Biochemist: How does a small helical binder hold on to a surface that mixes greasy side chains with charged ones? The site on this DUF1877 family protein from Curtobacterium has phenylalanine, methionine and leucine among arginines and acidic residues, and covering a charge is costly unless it finds a partner.

The target sequence is: MFINTTNSEREAQLTADFRPIKDQIRRMLGLLDGQSDGRFAYAIWWLPDDAGWPDAPDYEAGEYDLNYLQAGGTAERMGVDLQIADGRQMRHFIVGRDHDIDELLTDSVTVAGTEHARHPAEVFDADEATELFFHYYEHRGTVPDGYVLRPLDLS

The starting minibinder, 89 residues long, is: SPKAGKALSGFLDQFALEQGLPKTKAFKALVKEAGDKVDAAKVGELDAIRDDFIERFLAIYPDNLSEKAAEAAQEEIEEYFENLKIMLQ

Here is the predicted structure of the unmutated complex.
Amino acid sequence: MFINTTNSEREAQLTADFRPIKDQIRRMLGLLDGQSDGRFAYAIWWLPDDAGWPDAPDYEAGEYDLNYLQAGGTAERMGVDLQIADGRQMRHFIVGRDHDIDELLTDSVTVAGTEHARHPAEVFDADEATELFFHYYEHRGTVPDGYVLRPLDLS
Amino acid sequence: SPKAGKALSGFLDQFALEQGLPKTKAFKALVKEAGDKVDAAKVGELDAIRDDFIERFLAIYPDNLSEKAAEAAQEEIEEYFENLKIMLQ
Repeated sequence: MFINTTNSEREAQLTADFRPIKDQIRRMLGLLDGQSDGRFAYAIWWLPDDAGWPDAPDYEAGEYDLNYLQAGGTAERMGVDLQIADGRQMRHFIVGRDHDIDELLTDSVTVAGTEHARHPAEVFDADEATELFFHYYEHRGTVPDGYVLRPLDLS
Repeated sequence: SPKAGKALSGFLDQFALEQGLPKTKAFKALVKEAGDKVDAAKVGELDAIRDDFIERFLAIYPDNLSEKAAEAAQEEIEEYFENLKIMLQ
């Protein structure tokens, strides 16, 4: 199953039981306003069905939320982050359309009232970000072909 | 049907996430009760279950739910029950 969150705080299971997954993702991305007292981030991650969410003691020990896709910004201008963790190695990427990742960061997005530098190709609206999130949902942990991943060193 | 109660619970959990509403004890109890009633209901009983649920759901968030959000909640809950009636016919 997938879990979805706002601002890394509130959580719900993302299910197809009442509305198509893609429509739910689009609604959530459409709510982003970039404000610290508003909605500035949205993320999804995969959780095994037997992990016992939300009440079982052992799902936090699995650290499943270290592998995620996250959007930060506004519905009109957001960045998308991919994080991959496999055991003790963690890799973090900024997702972008085809571009030279070594170019200067000449654009930005606002996350929790703070400006974050981005390439112009790394800035999405909610429609394109929905395609990235729905691909991640369908293919668990991947982005579509044709997108470029810019590594971000968090060490 | 067991699927109907699960779908209602999933919808309300996601709606709470969308609106930034806390999942209080009252919320959890109301959702469970409504899901159990919907799973046991015949088509002719659904309108009464819907109307009671809407009234009680809006009452647990008198200060947290804007007028616009309350109207959205009512409209989405009504749409859910209309789809359920279609599915059970």

Structural biologist: Every structure and binding effect here is computed, and none is measured. The binder starts out relying mostly on helix 1. Its K6 and A7 meet target D17, F11 and Q14 lie against target F18, and L17 sits between the target's strands and its M28. Binder E18, together with E76 from helix 4, pairs with target R19 and R27. Each round edits the working design, meaning the best so far, and is compared with it.

Biochemist: How does a variant with E76Y and I86E bind compared with the starting design?

Structural biologist: It is predicted to bind far more weakly. Tyrosine removes the charge that binder E76 offers target R19 and R27. I86, also in helix 4, has no stable contact with the target, so glutamate there might disturb the binder's own packing. No reliable complex emerges, and either edit could be responsible.

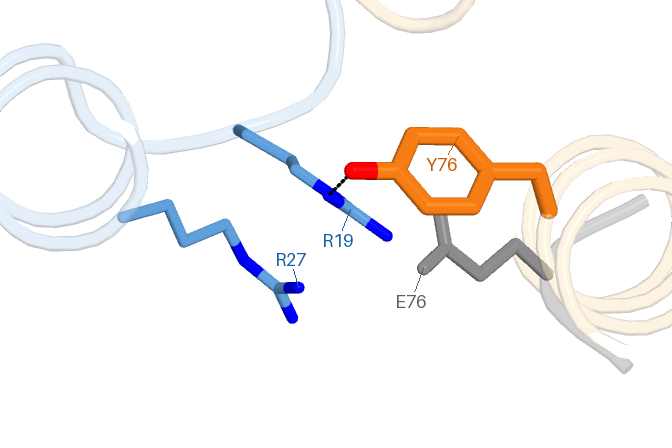
E76Y is shown with target R19 and R27, with the old side chain gray, the new one orange and target residues blue. In every panel, a dashed line is a polar contact in that particular model; a bond that most other predictions lack is treated as absent in the text.

Biochemist: Would you call K6N with K23Y beneficial, detrimental or neutral?

Structural biologist: Strongly detrimental, by prediction. Binder K6 forms a salt bridge with target D17, and K23, in the loop after helix 1, hydrogen-bonds to the backbone of target E11. Both replacements give up a positive charge, which may undo those links, but the variant cannot be placed with confidence.

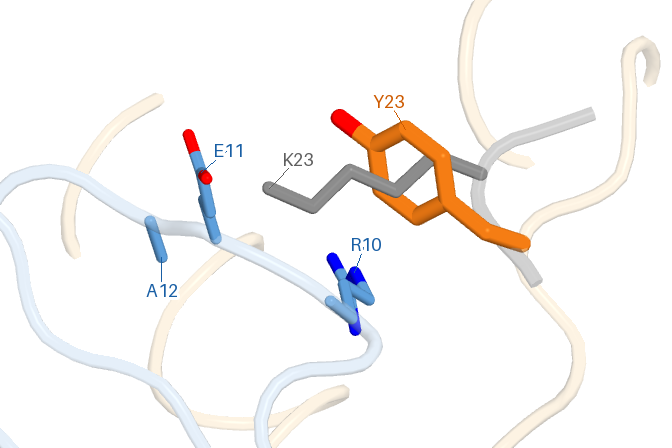
K23Y is shown with target R10, E11 and A12.

Biochemist: Does the variant with A7K and L17Y bind less well than the working design?

Structural biologist: Yes, far less well in the prediction. Binder A7 rests against target D17, while L17 nestles among target N4, T6, R10, E11, A12 and M28. Both replacements are larger, so crowding is plausible, though there is no dependable bound structure to show it.

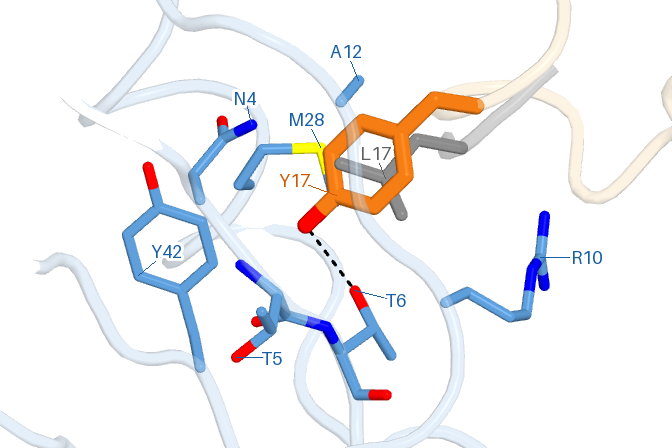
L17Y is shown with target N4, T5, T6, R10, A12, M28 and Y42.

Biochemist: How does A7L alone compare?

Structural biologist: Its computed binding is much weaker. Alanine puts only a methyl group against target D17, and with leucine the binder has no convincing placement. I infer that a bulky, greasy group fits poorly so close to that charged loop residue.

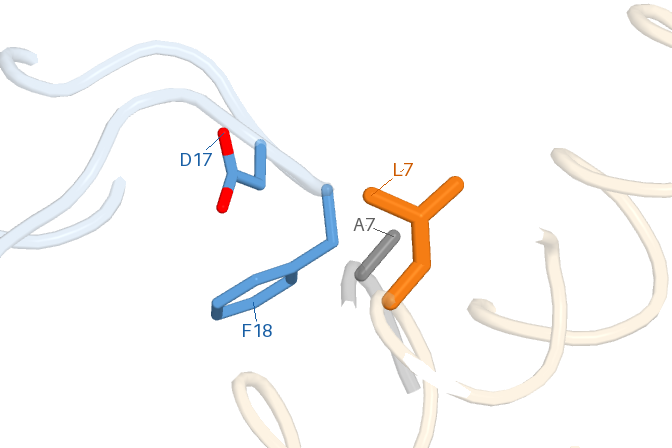
A7L is shown with target D17 and F18.

Biochemist: What label fits A7L combined with K23H?

Structural biologist: Strongly detrimental to predicted binding. Histidine is shorter than lysine and may not reach the backbone of target E11, although the bound arrangement is too uncertain to tell. Since A7L does so much harm alone, this says little about histidine.

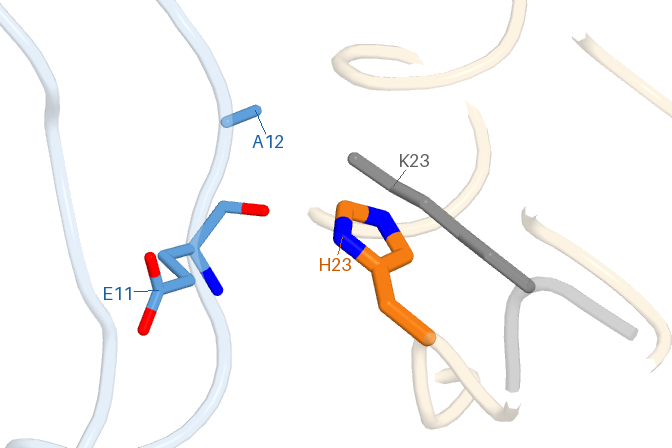
K23H is shown with target E11 and A12.

Biochemist: Do G10N and E18D together weaken binding?

Structural biologist: Yes, the expected loss is large. Binder E18 bridges to target R19 and R27, lies against M28 and L31, and makes a backbone hydrogen bond with R39. Aspartate keeps the charge but is one carbon shorter, perhaps too short for all that. Asparagine also adds bulk where binder G10 grazes target F18. No trustworthy complex results, and the two effects cannot be separated. The starting sequence remains the working design.

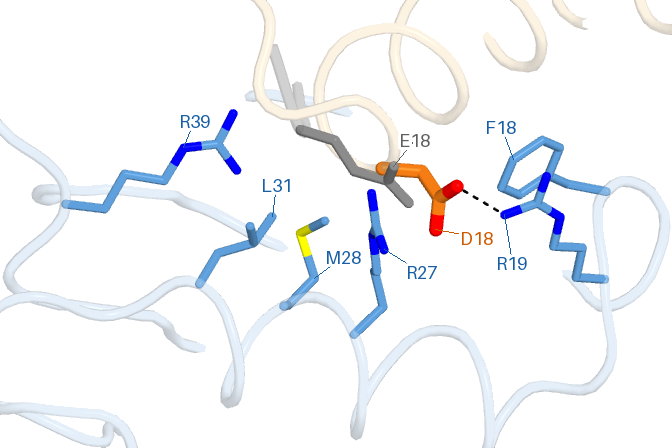
E18D is shown with target F18, R19, R27, M28, L31 and R39.

Biochemist: How does the variant with S9V and K68E bind?

Structural biologist: More tightly, the prediction says, so both edits enter the working design. Neither position 9 in helix 1 nor 68 in helix 4 holds a steady target contact, before or after. Elsewhere, binder Y80 now settles against target F18, while A7 loses target D17 and E76 loses its bridge to target R19. The effect seems indirect, and the contacts do not say which edit matters.

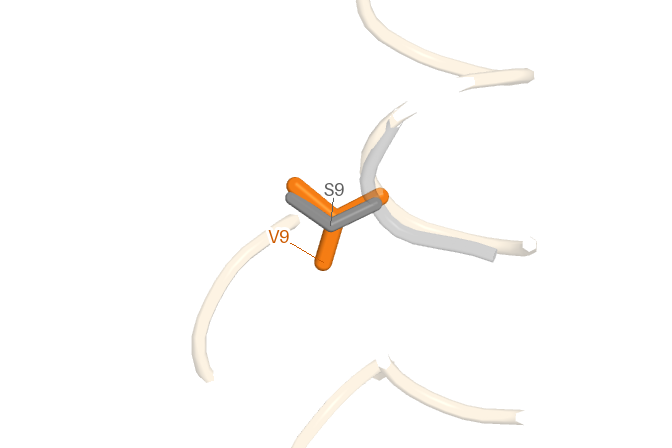
S9V is shown, with no target residue near enough to draw.

Biochemist: Is K6R beneficial, detrimental or neutral?

Structural biologist: Detrimental, as computed, so it is set aside. Arginine keeps both the packing and the salt bridge that lysine makes with target D17. Its charged group is broader and flatter, but the contacts do not explain the loss.

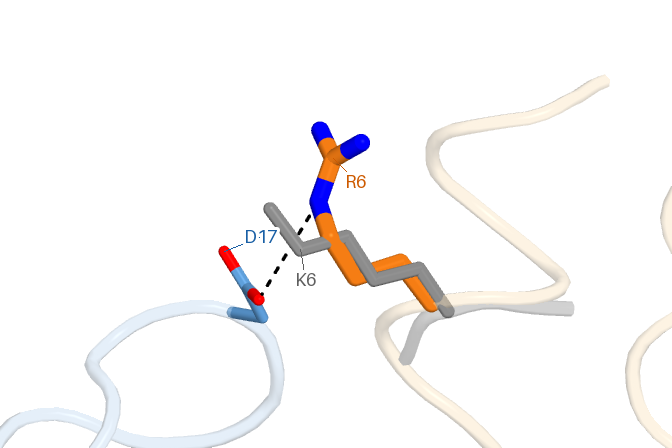
K6R is shown with target D17.

Biochemist: Does V31K bind less well than the working design?

Structural biologist: No, it is predicted to bind better, and it is carried forward. Neither valine nor lysine at this helix 2 position engages the target steadily. Binder A7 regains target D17, A16 packs against target R10, and L21 makes a backbone hydrogen bond with that arginine. Meanwhile, binder L17 and K23 lose their contacts with target E11. The lysine may help by shifting how helix 1 and its following loop sit.

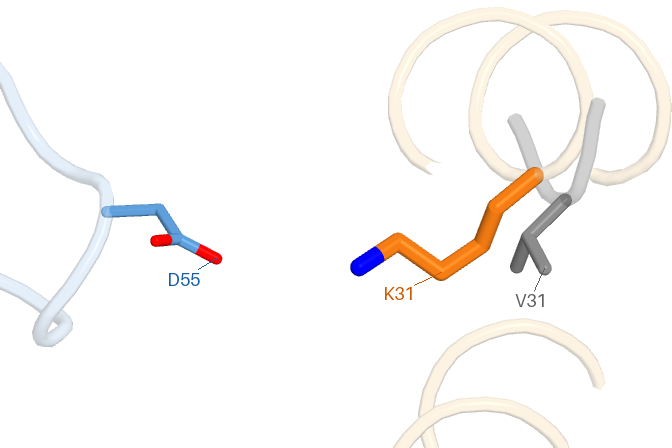
V31K is shown with target D55.

Biochemist: What happens to binding with G10R and D13F?

Structural biologist: It is modelled as far weaker. In helix 1, binder G10 and D13 only brush target F18 and A12, respectively. The variant sits differently, with the new arginine against target E9 and the phenylalanine against target S8. The original arrangement may lack room for one or both large side chains.

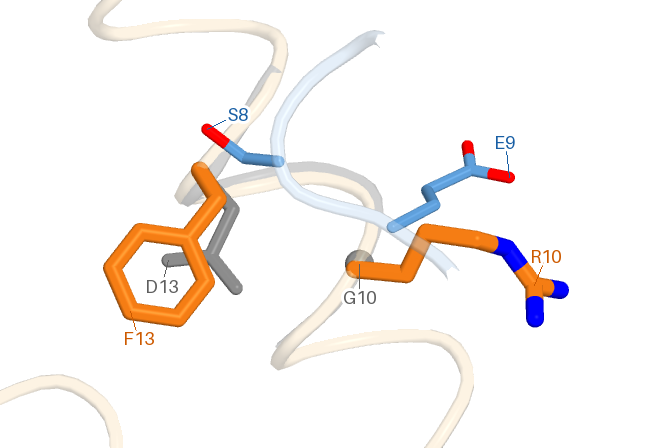
D13F and G10R are shown with target S8 and E9, with the old binder laid onto the new pose.

Biochemist: How would you label K6R with F11W?

Structural biologist: Strongly detrimental in the prediction. Binder position 6 loses its packing and salt bridge with target D17, while tryptophan at 11 still lies against target F18, as phenylalanine does. The larger ring might nudge helix 1 away from target D17, but the edits arrive together, so that is a guess.

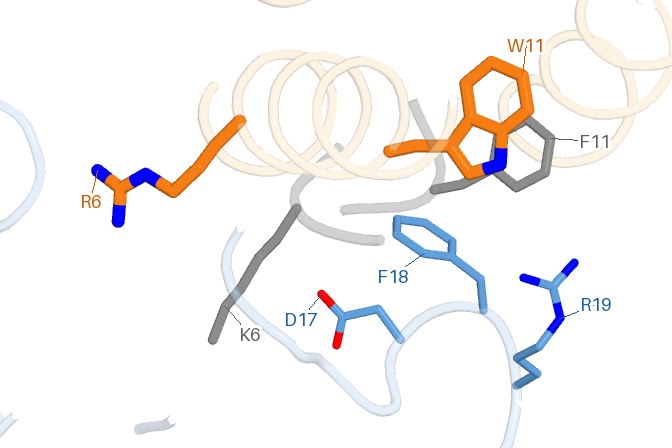
F11W and K6R are shown with target D17, F18 and R19.

Biochemist: Is binding poorer with F11R and E76F?

Structural biologist: Yes, it is predicted to be poorer. The binder gives up an aromatic partner for target F18 and an acidic partner for the target's arginines. It adopts another orientation, in which neither new residue makes a lasting contact. Each position seems to have traded away the chemistry that suits its neighbours.

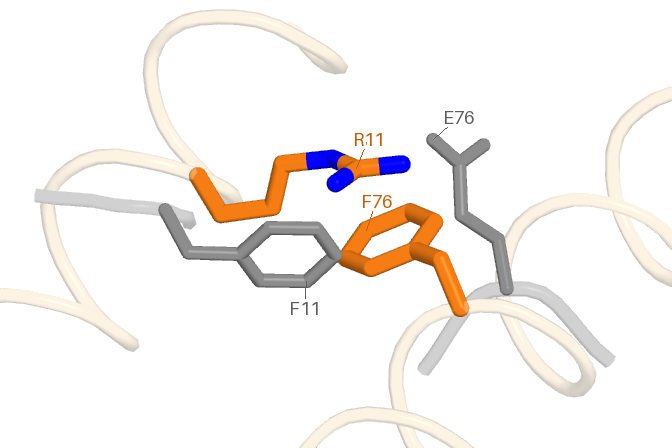
E76F and F11R are shown with the old binder laid onto the new pose and no target residue near enough to draw.

Biochemist: How does F11W with Y61F compare with the working design?

Structural biologist: Its expected binding is weaker. Tryptophan again keeps the contact with target F18. Binder Y61, in a loop, skims target R10, and without its hydroxyl it has no steady contact. Binder A16, P22 and K23 also lose contacts with target R10, though G20 gains a backbone hydrogen bond to it. That reshuffling may be the cost, and either edit could cause it.

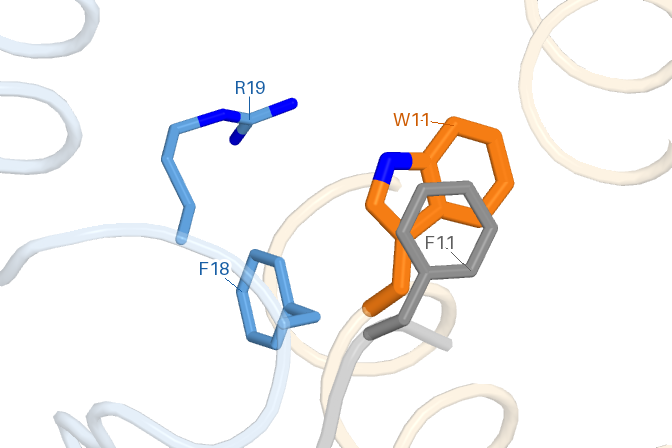
F11W is shown with target F18 and R19.

Biochemist: Which label goes to K6R with Y80Q?

Structural biologist: Beneficial, by prediction, and both join the working design. Their own contacts fade: binder position 6 goes from a salt bridge to a glancing touch with target D17, and position 80 in helix 4 now hardly meets target F18. However, binder L17 and K23 regain target E11, and G20 makes a backbone hydrogen bond with target R10. Binder A7 loses target D17, and A16 and L21 lose target R10. The binder may be seated more favorably overall. K6R hurts by itself in an earlier design, but Y80Q is not isolated, so the gain belongs to the pair.

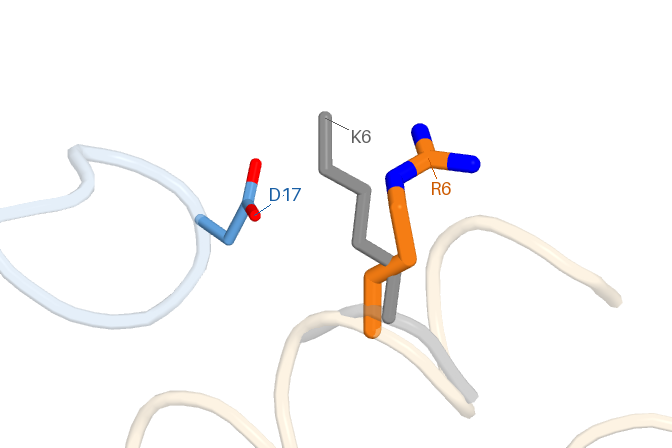
K6R is shown with target D17.

Biochemist: Does the variant with E18K and Q80V bind less well?

Structural biologist: Yes, less well as modelled. Binder position 18 turns positive where it faces target R19 and R27, so repulsion is a likely factor. The binder relocates, and K18 lies against target F40 and A112, with a backbone hydrogen bond to target H116. At binder position 80, even the faint touch with target F18 disappears.

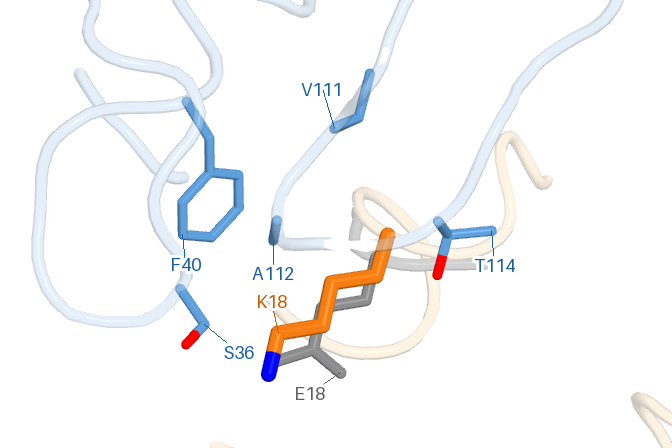
E18K is shown with target S36, F40, V111, A112 and T114, with the old binder laid onto the new pose.

Biochemist: How does the variant with R6M and A7L bind?

Structural biologist: Much more weakly, according to the prediction. Methionine, like arginine, only grazes target D17. Binder A7 by now rests on target F18, and leucine there meets both D17 and F18. Binder E76 recovers its bridge to target R19, but G20 loses its bond to target R10. Leucine may shield the aspartate from water or wedge the helix outward, though R6M could contribute too.

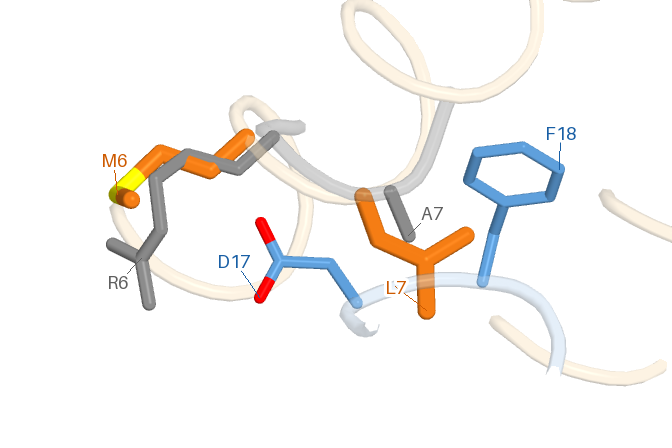
A7L and R6M are shown with target D17 and F18.

Biochemist: Which design comes out best overall?

Structural biologist: The one carrying K6R, S9V, V31K, K68E and Y80Q. It is predicted to bind far better than the start, with a confidently modelled interface, although none of those residues is a main contact.

Its sequence is: SPKAGRALVGFLDQFALEQGLPKTKAFKALKKEAGDKVDAAKVGELDAIRDDFIERFLAIYPDNLSEEAAEAAQEEIEEQFENLKIMLQ

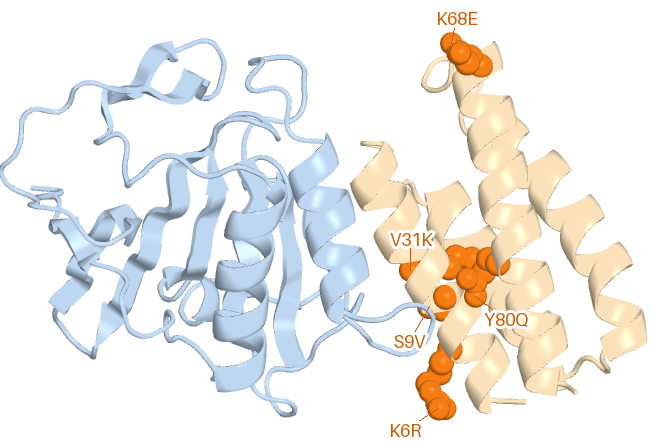
The whole final complex is shown with the target pale blue, the binder pale orange and the side chains that differ from the start as orange spheres.

Biochemist: So what does this target want from a binder?

Structural biologist: The predictions favor keeping the contact face of helix 1. That means small A7 and aromatic F11 against target F18, with Q14 touching the same ring and hydrogen-bonding to target N4. Aliphatic L17 fits between the target's strands and its M28. E18 supplies a long acidic side chain for target R19 and R27, and binder E76 also pairs with the latter. Binder Q19, G20 and K23 add hydrogen bonds involving backbone, to target R39, R10 and E11 respectively.

The clearest thing to avoid is bulk at binder position 7. The predictions also disfavor enlarging 10, 11, 13 or 17, shortening or reversing the charge of E18, and putting rings at 23 or 76, though that evidence comes from paired edits. They favor preserving the central side chains and varying positions at the edge of the interface or beyond it.